Biochemist: What is the starting design, and how does it sit? The target is the sulfurtransferase-like selenium metabolism protein YedF: MTKTTVILHSESLGRGSDELGKSMTGAFLLKLWGSDRKPDTIIFYNSAVHLLTEKSSVLDSLTGLSKAGVDLVACQKCIGYYELEKKVVIGRIVEMQEIVGILMKSDKVITP

The binder is a 70-residue miniprotein: SEIEELEELYERVRRKVQRYRRGKRNGEDPNAPQEEGYKGFPLDDDLADLPEKLARRLERRIRRLKRAAQ

Predicted starting complex, target first:
Amino acid sequence: MTKTTVILHSESLGRGSDELGKSMTGAFLLKLWGSDRKPDTIIFYNSAVHLLTEKSSVLDSLTGLSKAGVDLVACQKCIGYYELEKKVVIGRIVEMQEIVGILMKSDKVITP
Amino acid sequence: SEIEELEELYERVRRKVQRYRRGKRNGEDPNAPQEEGYKGFPLDDDLADLPEKLARRLERRIRRLKRAAQ
């Protein structure tokens, strides 16, 4: 079985306009939810952990992905930095050791 | 329950598409921030058909789960 992992490094895809990049994140996640081919895991780093909180504009896409079997994984250090422990509503919070394990077991890692 | 969660998601997807289309007809920003607690996804013209397809997939899955529970 090929293991595919997507890493989201920020709320915003790409470098440049934050507004455009956040819109692109939304489009990417919606298209991924609608795709017949999905990753096994999405890892959320740095500011991307905000996408897992109750006010996120992408929660329905993430819920759809999770219900389709995609593992949503958040960096514990990032959650702590942004003080989001009580605001995360989807996914699981893990230590860096588990993230390294997921990446090292992945056959393909995609950074959009 | 999984059925209840999927039904809630189905309803939100349907409502988001409806609001997007209504807002577009009225000349409003169809992706403007909504009331607190909204858990949506952005839409634009390139994405408009996908949420309807997703809603149909959700409806079929909900139906299958209800049959399996009988």
């Amino acid at each position: 079985m090929t293991k595919t992992t997507v890493i989201l490094h920020s709320e915003s895809l790409g470098r440049g306009s934050d507004e455009l990049g956040k819109s692109m994140t939304g489009a990417f996640l919606l298209k991924l939810w609608g795709s017949d081919r999905k990753p096994d895991t999405i890892i959320f780093y740095n500011s991307a952990v905000h996408l897992l909180t109750e006010k996120s504009s992408v929660l329905d896409s993430l819920t759809g992905l999770s219900k389709a079997g995609v593992d949503l994984v958040a960096c514990q250090k990032c959650i702590g930095y942004y003080e989001l422990e009580k605001k995360v509503v989807i996914g699981r919070i893990v230590e860096m050791q588990e993230i390294v394990g997921i990446l090292m077991k992945s056959d393909k890692v995609i950074t959009p | 329950s999984e059925i209840e969660e999927l039904e809630e998601l189905y309803e939100r997807v349907r409502r988001k598409v409806q609001r997007y289309r209504r807002g577009k007809r009225n000349g409003e920003d169809p992706n403007a921030p909504q009331e607190e607690g909204y858990k949506g996804f952005p839409l634009d013209d390139d994405l408009a058909d996908l949420p309807e397809k997703l809603a149909r997939r959700l409806e079929r899955r909900i139906r299958r789960l209800k049959r399996a529970a009988q």

Structural biologist: All the structures and outcomes here are computed predictions, with no assay behind them. The binder lays two helices against a largely helical face of YedF. From the first, L9 and V13 meet the target's W33, while E5 and R12 form salt bridges with the target's K67 and D60, respectively. From the second, L47 and L50 cover the target's L30 and K31, and L54 and L58 lean on its W33. In the binder's connecting loop, F41 reaches the target's L30.

Biochemist: What does L50D do in the binder's second helix?

Structural biologist: It is predicted to be very harmful. The leucine rests against the target's L30, K31 and G34, whereas the aspartate mutant cannot be placed reliably on the target. The likely problem is burying a charge, stripped of water, where a nonpolar side chain fitted.

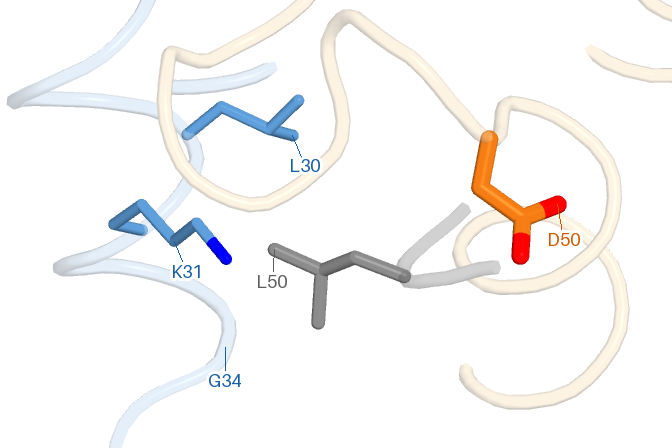
L50D beside the target's L30, K31 and G34, with the old side chain in gray, the new one in orange and target residues in blue. These views use one predicted model apiece and draw its polar contacts as dashes; some don't hold up in repeat predictions, and the text doesn't count them.

Biochemist: And E8R, a charge reversal in the first helix?

Structural biologist: That is predicted to be harmless, with no real gain. Neither side chain keeps a lasting contact with the target, which probably explains the indifference to charge. The starting sequence remains the working design.

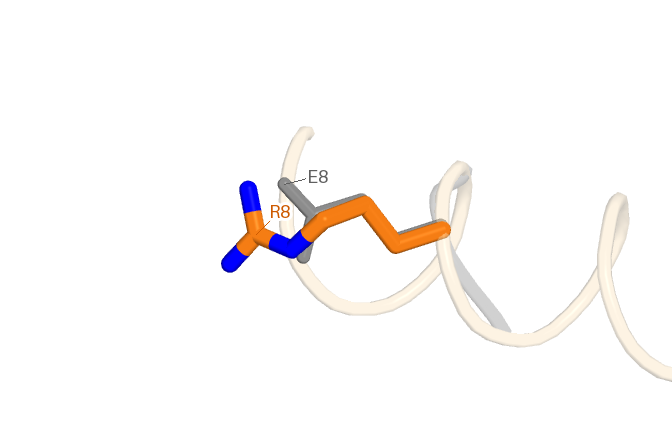
E8R on the binder, with no target residue near enough to draw.

Biochemist: What about G40S in the loop?

Structural biologist: This mutation is predicted to be helpful, and it enters the working design. Serine, like glycine, only grazes the target's S57. Elsewhere, though, the binder's F41 gains contact with the target's A27, and its P51 with the target's L30. Serine allows fewer backbone conformations than glycine, so it may steady the loop in a useful shape.

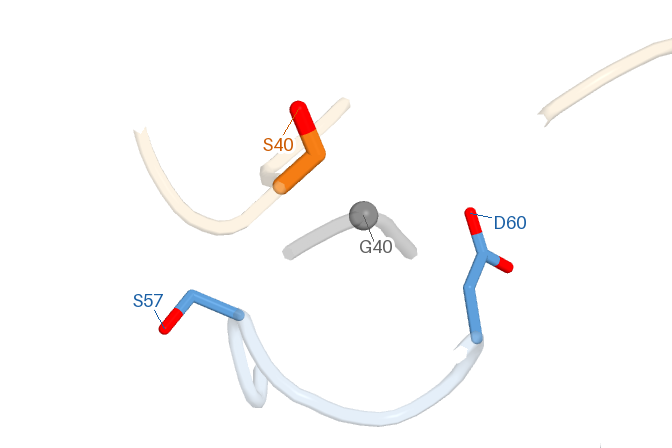
G40S with the target's S57 and D60.

Biochemist: How does L50D fare with that serine present?

Structural biologist: Again it is predicted to be very harmful. The leucine's packing against the target's L30, K31 and G34 gives way to an uncertain pose, suggesting that this patch needs a nonpolar partner with either version of the loop.

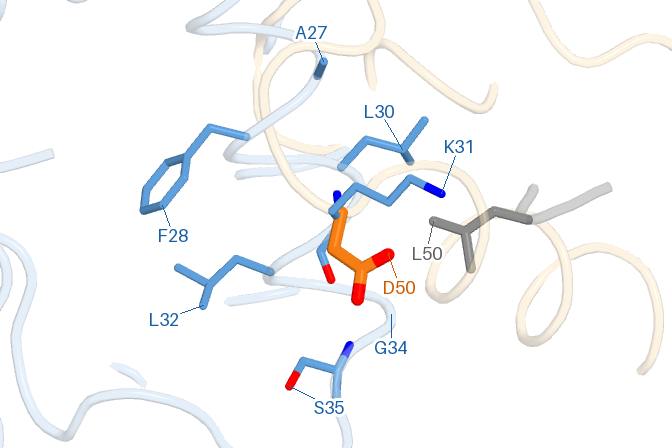
L50D among target residues including A27, L30, K31 and G34.

Biochemist: What happens with R12K in the first helix?

Structural biologist: The swap is predicted to be harmful, so arginine stays. Lysine still lies against the target's D60, but the salt bridge is gone. Both residues are positive, so arginine's longer reach and broad hydrogen-bonding tip may be what suits this aspartate.

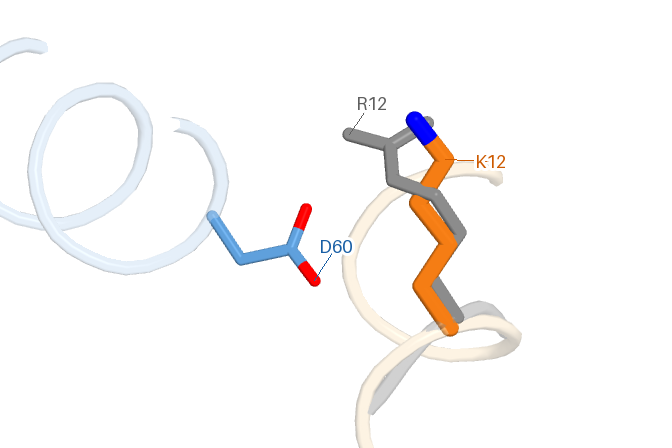
R12K with the target's D60.

Biochemist: And F41Q, back in the loop?

Structural biologist: It is predicted to be severely harmful. In the working design, the ring lies over the target's S23, G26 and A27, and the residue's backbone hydrogen-bonds to that of the target's S57. With glutamine, no dependable arrangement emerges. Those small target residues probably leave a shallow surface that a flat ring covers better than a flexible, polar side chain.

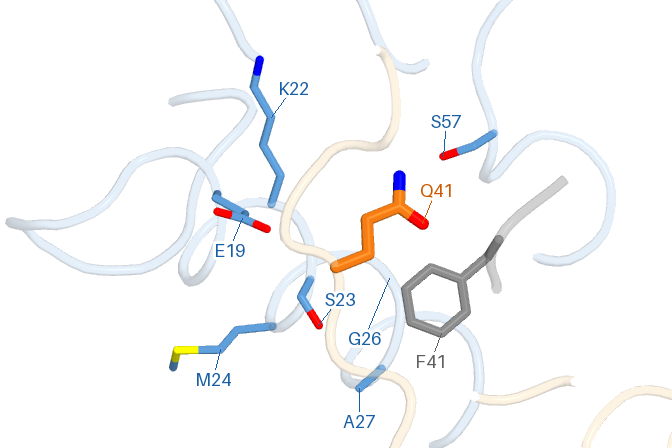
F41Q near target residues including S23, G26, A27 and S57.

Biochemist: What comes of L9D in the first helix?

Structural biologist: This one is predicted to be very harmful too. Leucine nestles among the target's W33, D60 and T63, and the mutant has no well-defined position on the target. Aspartate would take nonpolar surface away from the tryptophan and put a negative charge near D60, and either could contribute.

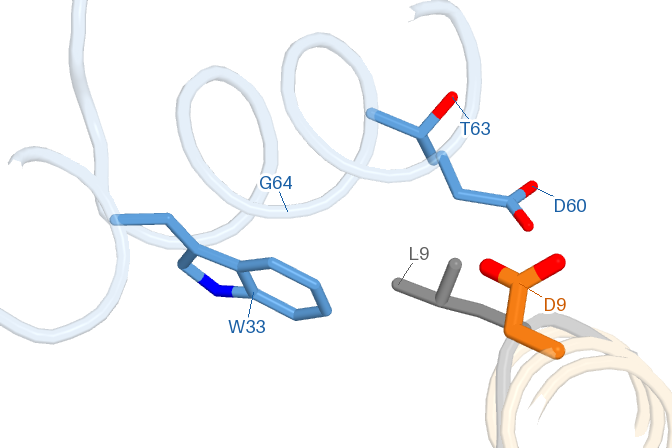
L9D with the target's W33, D60, T63 and G64.

Biochemist: How does R12E compare with the working design?

Structural biologist: Reversing that charge is predicted to be strongly harmful. Arginine pairs with the target's D60, but with glutamate the complex cannot be modelled with confidence. Repulsion between the acids is a reasonable inference, and it fits the milder loss with lysine, which keeps the positive charge.

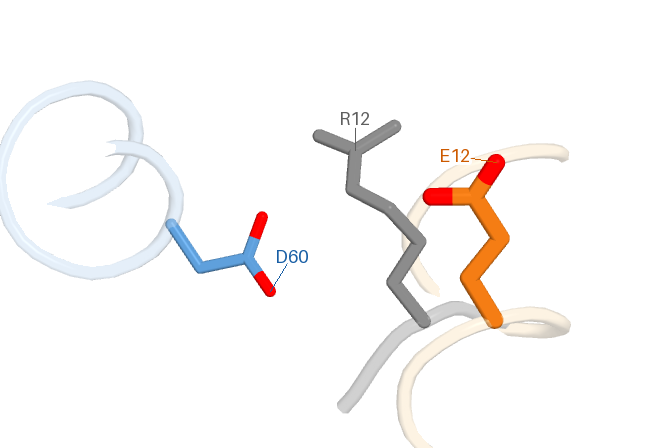
R12E with the target's D60.

Biochemist: What about L47I in the second helix?

Structural biologist: Isoleucine is predicted to be harmful there, and leucine is retained. Both touch the target's L30 and K31, so the contacts do not explain the difference. Branching closer to the backbone might fit the helix or the surface less comfortably.

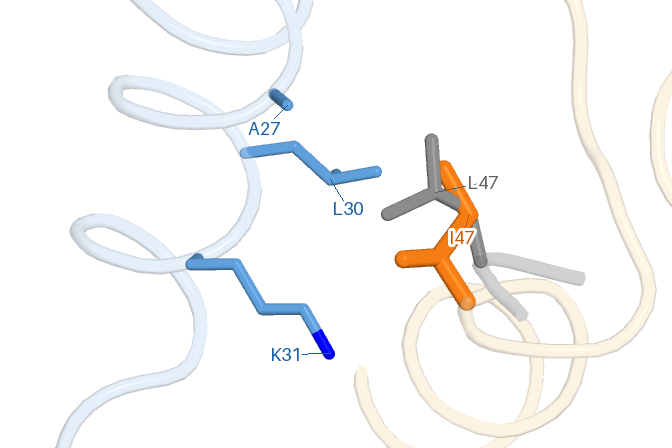
L47I with the target's A27, L30 and K31.

Biochemist: And L9N, which puts a neutral amide in the first helix?

Structural biologist: It is predicted to be very harmful. Once the leucine against the target's W33, D60 and T63 is replaced, the binder's placement becomes unreliable. Since asparagine and aspartate both fare so badly, charge cannot be the whole explanation. Lost hydrophobic packing is the likelier common cause.

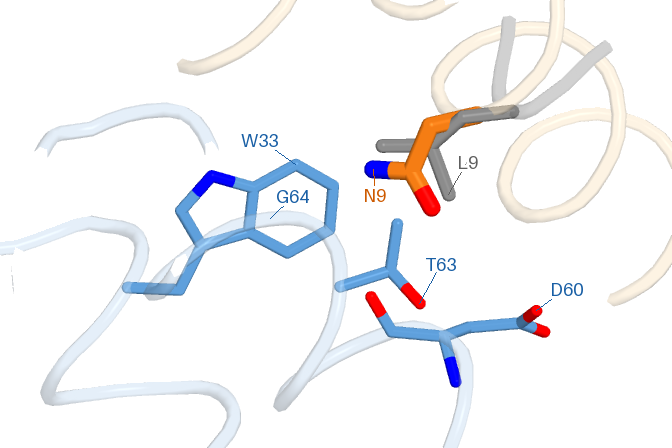
L9N with the target's W33, D60, T63 and G64.

Biochemist: What does R57M do in the second helix?

Structural biologist: The mutation is predicted to be harmful and is left behind. Arginine hydrogen-bonds to the backbone of the target's G34, despite lying near the target's positive K38. Methionine makes no persistent contact, and the binder's P51 also loses its hold on the target's L30. The hydrogen bond may be worth more than any relief from repulsion.

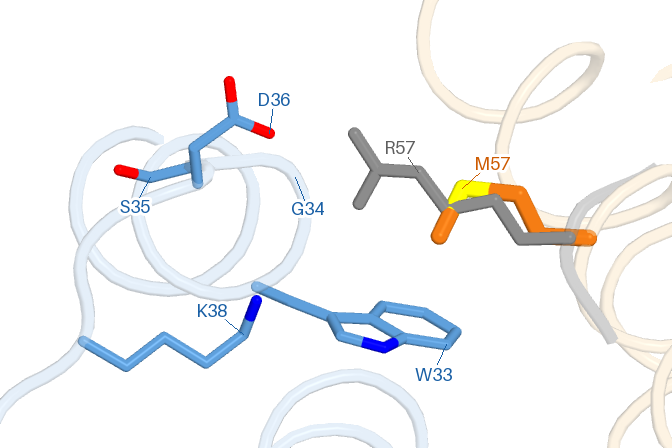
R57M with the target's W33, G34, S35, D36 and K38.

Biochemist: And E5R, near the binder's amino terminus?

Structural biologist: That reversal is predicted to be highly harmful. Glutamate lies along the target's K67 and forms a salt bridge with it, while the arginine mutant finds no convincing pose. Putting a positive side chain against that lysine plausibly turns attraction into repulsion.

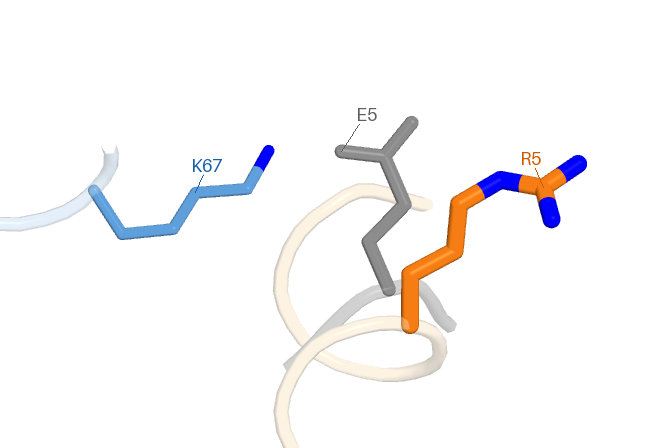
E5R with the target's K67.

Biochemist: How does K16R in the first helix turn out?

Structural biologist: It is predicted to be helpful, and joins G40S in the working design. Neither lysine nor arginine engages the target consistently, although the binder's L47 picks up contact with the target's A27. The benefit may be indirect, and the contacts do not reveal how it arises.

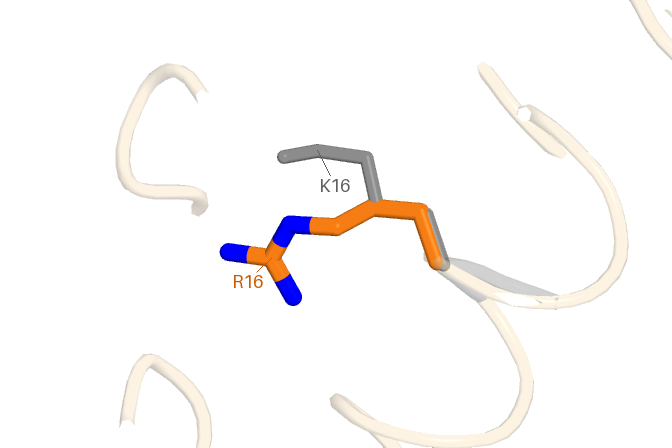
K16R on the binder, with no target residue near enough to draw.

Biochemist: What about Y38W in the loop?

Structural biologist: Tryptophan is predicted to be harmless but no improvement, so tyrosine stays. Tyrosine hydrogen-bonds to the target's D60, and tryptophan rests against that residue instead. One interaction seems roughly to compensate for the other.

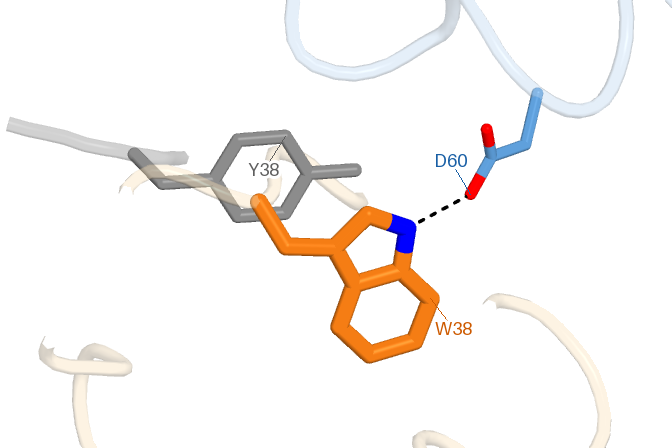
Y38W with the target's D60.

Biochemist: What happens with P51A in the second helix?

Structural biologist: This is predicted to be very helpful, and the mutant becomes the working design. Proline presses on the target's L30, which alanine merely brushes. Meanwhile, the binder's P42 gains contact with the target's S23, and its F41 loses the backbone hydrogen bond to the target's S57. Those exchanges alone hardly explain so large a gain. Proline lacks the amide hydrogen used in helical bonding, so alanine may let the helix and neighboring loop settle more favorably.

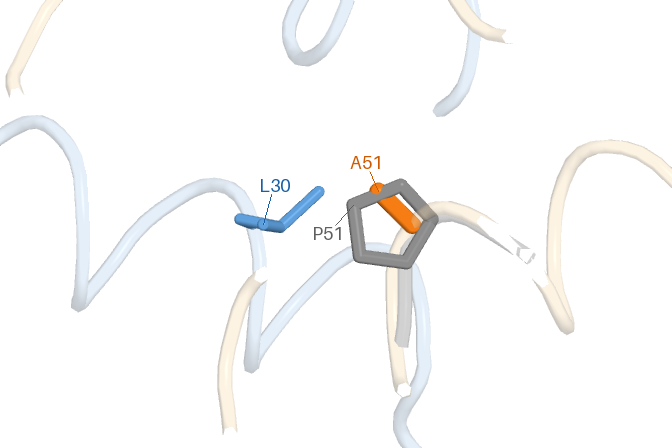
P51A with the target's L30.

Biochemist: And E5S in the first helix?

Structural biologist: Serine is predicted to be harmless, leaving things about level, and is not carried forward. It replaces glutamate's packing and salt bridge to the target's K67 with a hydrogen bond. Taken with E5R, this suggests that the lysine accepts a neutral polar partner as well as an acid, but tolerates a positive one poorly.

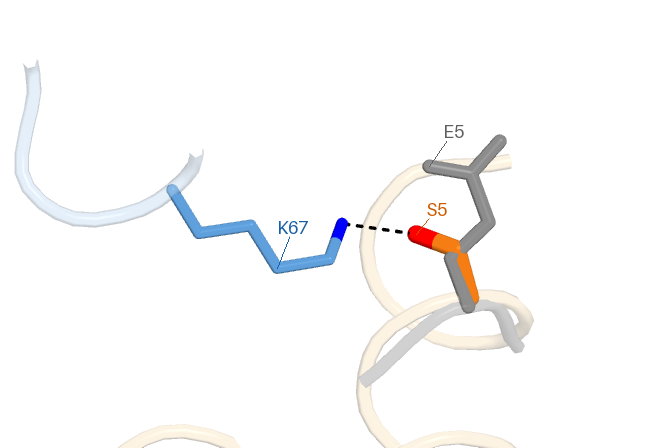
E5S with the target's K67.

Biochemist: What does E2L do at the start of that helix?

Structural biologist: It is predicted to be essentially neutral, so the working design is unchanged. Leucine settles against the target's K67, which glutamate only skims. The binder's L54 gains contact with the target's L30, and its R57 a hydrogen bond to the target's G34 backbone, but its R61 stops packing against K67. The gains and the loss may offset each other.

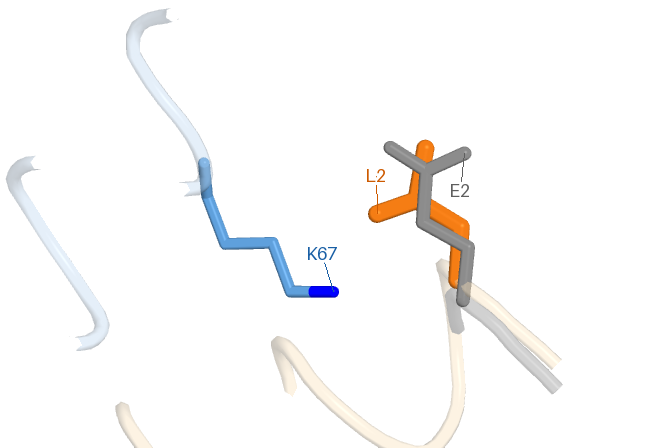
E2L with the target's K67.

Biochemist: Which design comes out best overall?

Structural biologist: The one carrying K16R+G40S+P51A, which is predicted to bind far better than the start and has a confidently modelled interface. Its sequence is: SEIEELEELYERVRRRVQRYRRGKRNGEDPNAPQEEGYKSFPLDDDLADLAEKLARRLERRIRRLKRAAQ

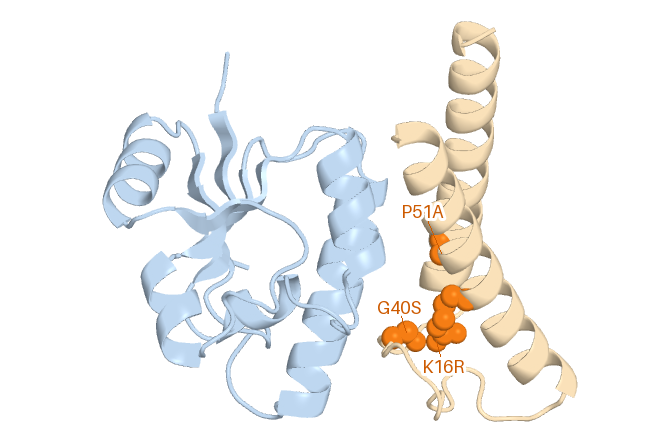
The whole final complex, with the target in pale blue, the binder in pale orange and the side chains of K16R+G40S+P51A as orange spheres.

Biochemist: So what does this target want from a binder?

Structural biologist: The predictions favor a hydrophobic center. The binder's L9, V13, L54 and L58 gather around the target's W33, its L47 and L50 cover the target's L30 and K31, and its F41 lies over the target's G26, L30 and S57. The mutants support keeping leucine at binder positions 9, 47 and 50, and phenylalanine at 41. The case for the others rests on contacts alone.

Around that center, they favor complementary polar groups: arginine at binder position 12 for the target's D60, and glutamate or serine at position 5 for the target's K67. In the final model, the binder's D46 also pairs with the target's K31, and its R61 hydrogen-bonds to the target's K67 backbone. Arginine is preferred to methionine at binder position 57, although its hydrogen bond is not present in every model.

The predicted gains come from binder positions with little direct contact: serine at 40, arginine at 16 and especially alanine in place of proline at 51, perhaps because they help present the contacting residues. What the predictions most disfavor is a polar or charged replacement at binder positions 9, 41 or 50, an acid at 12 facing the target's D60, or a positive charge at 5 facing its K67.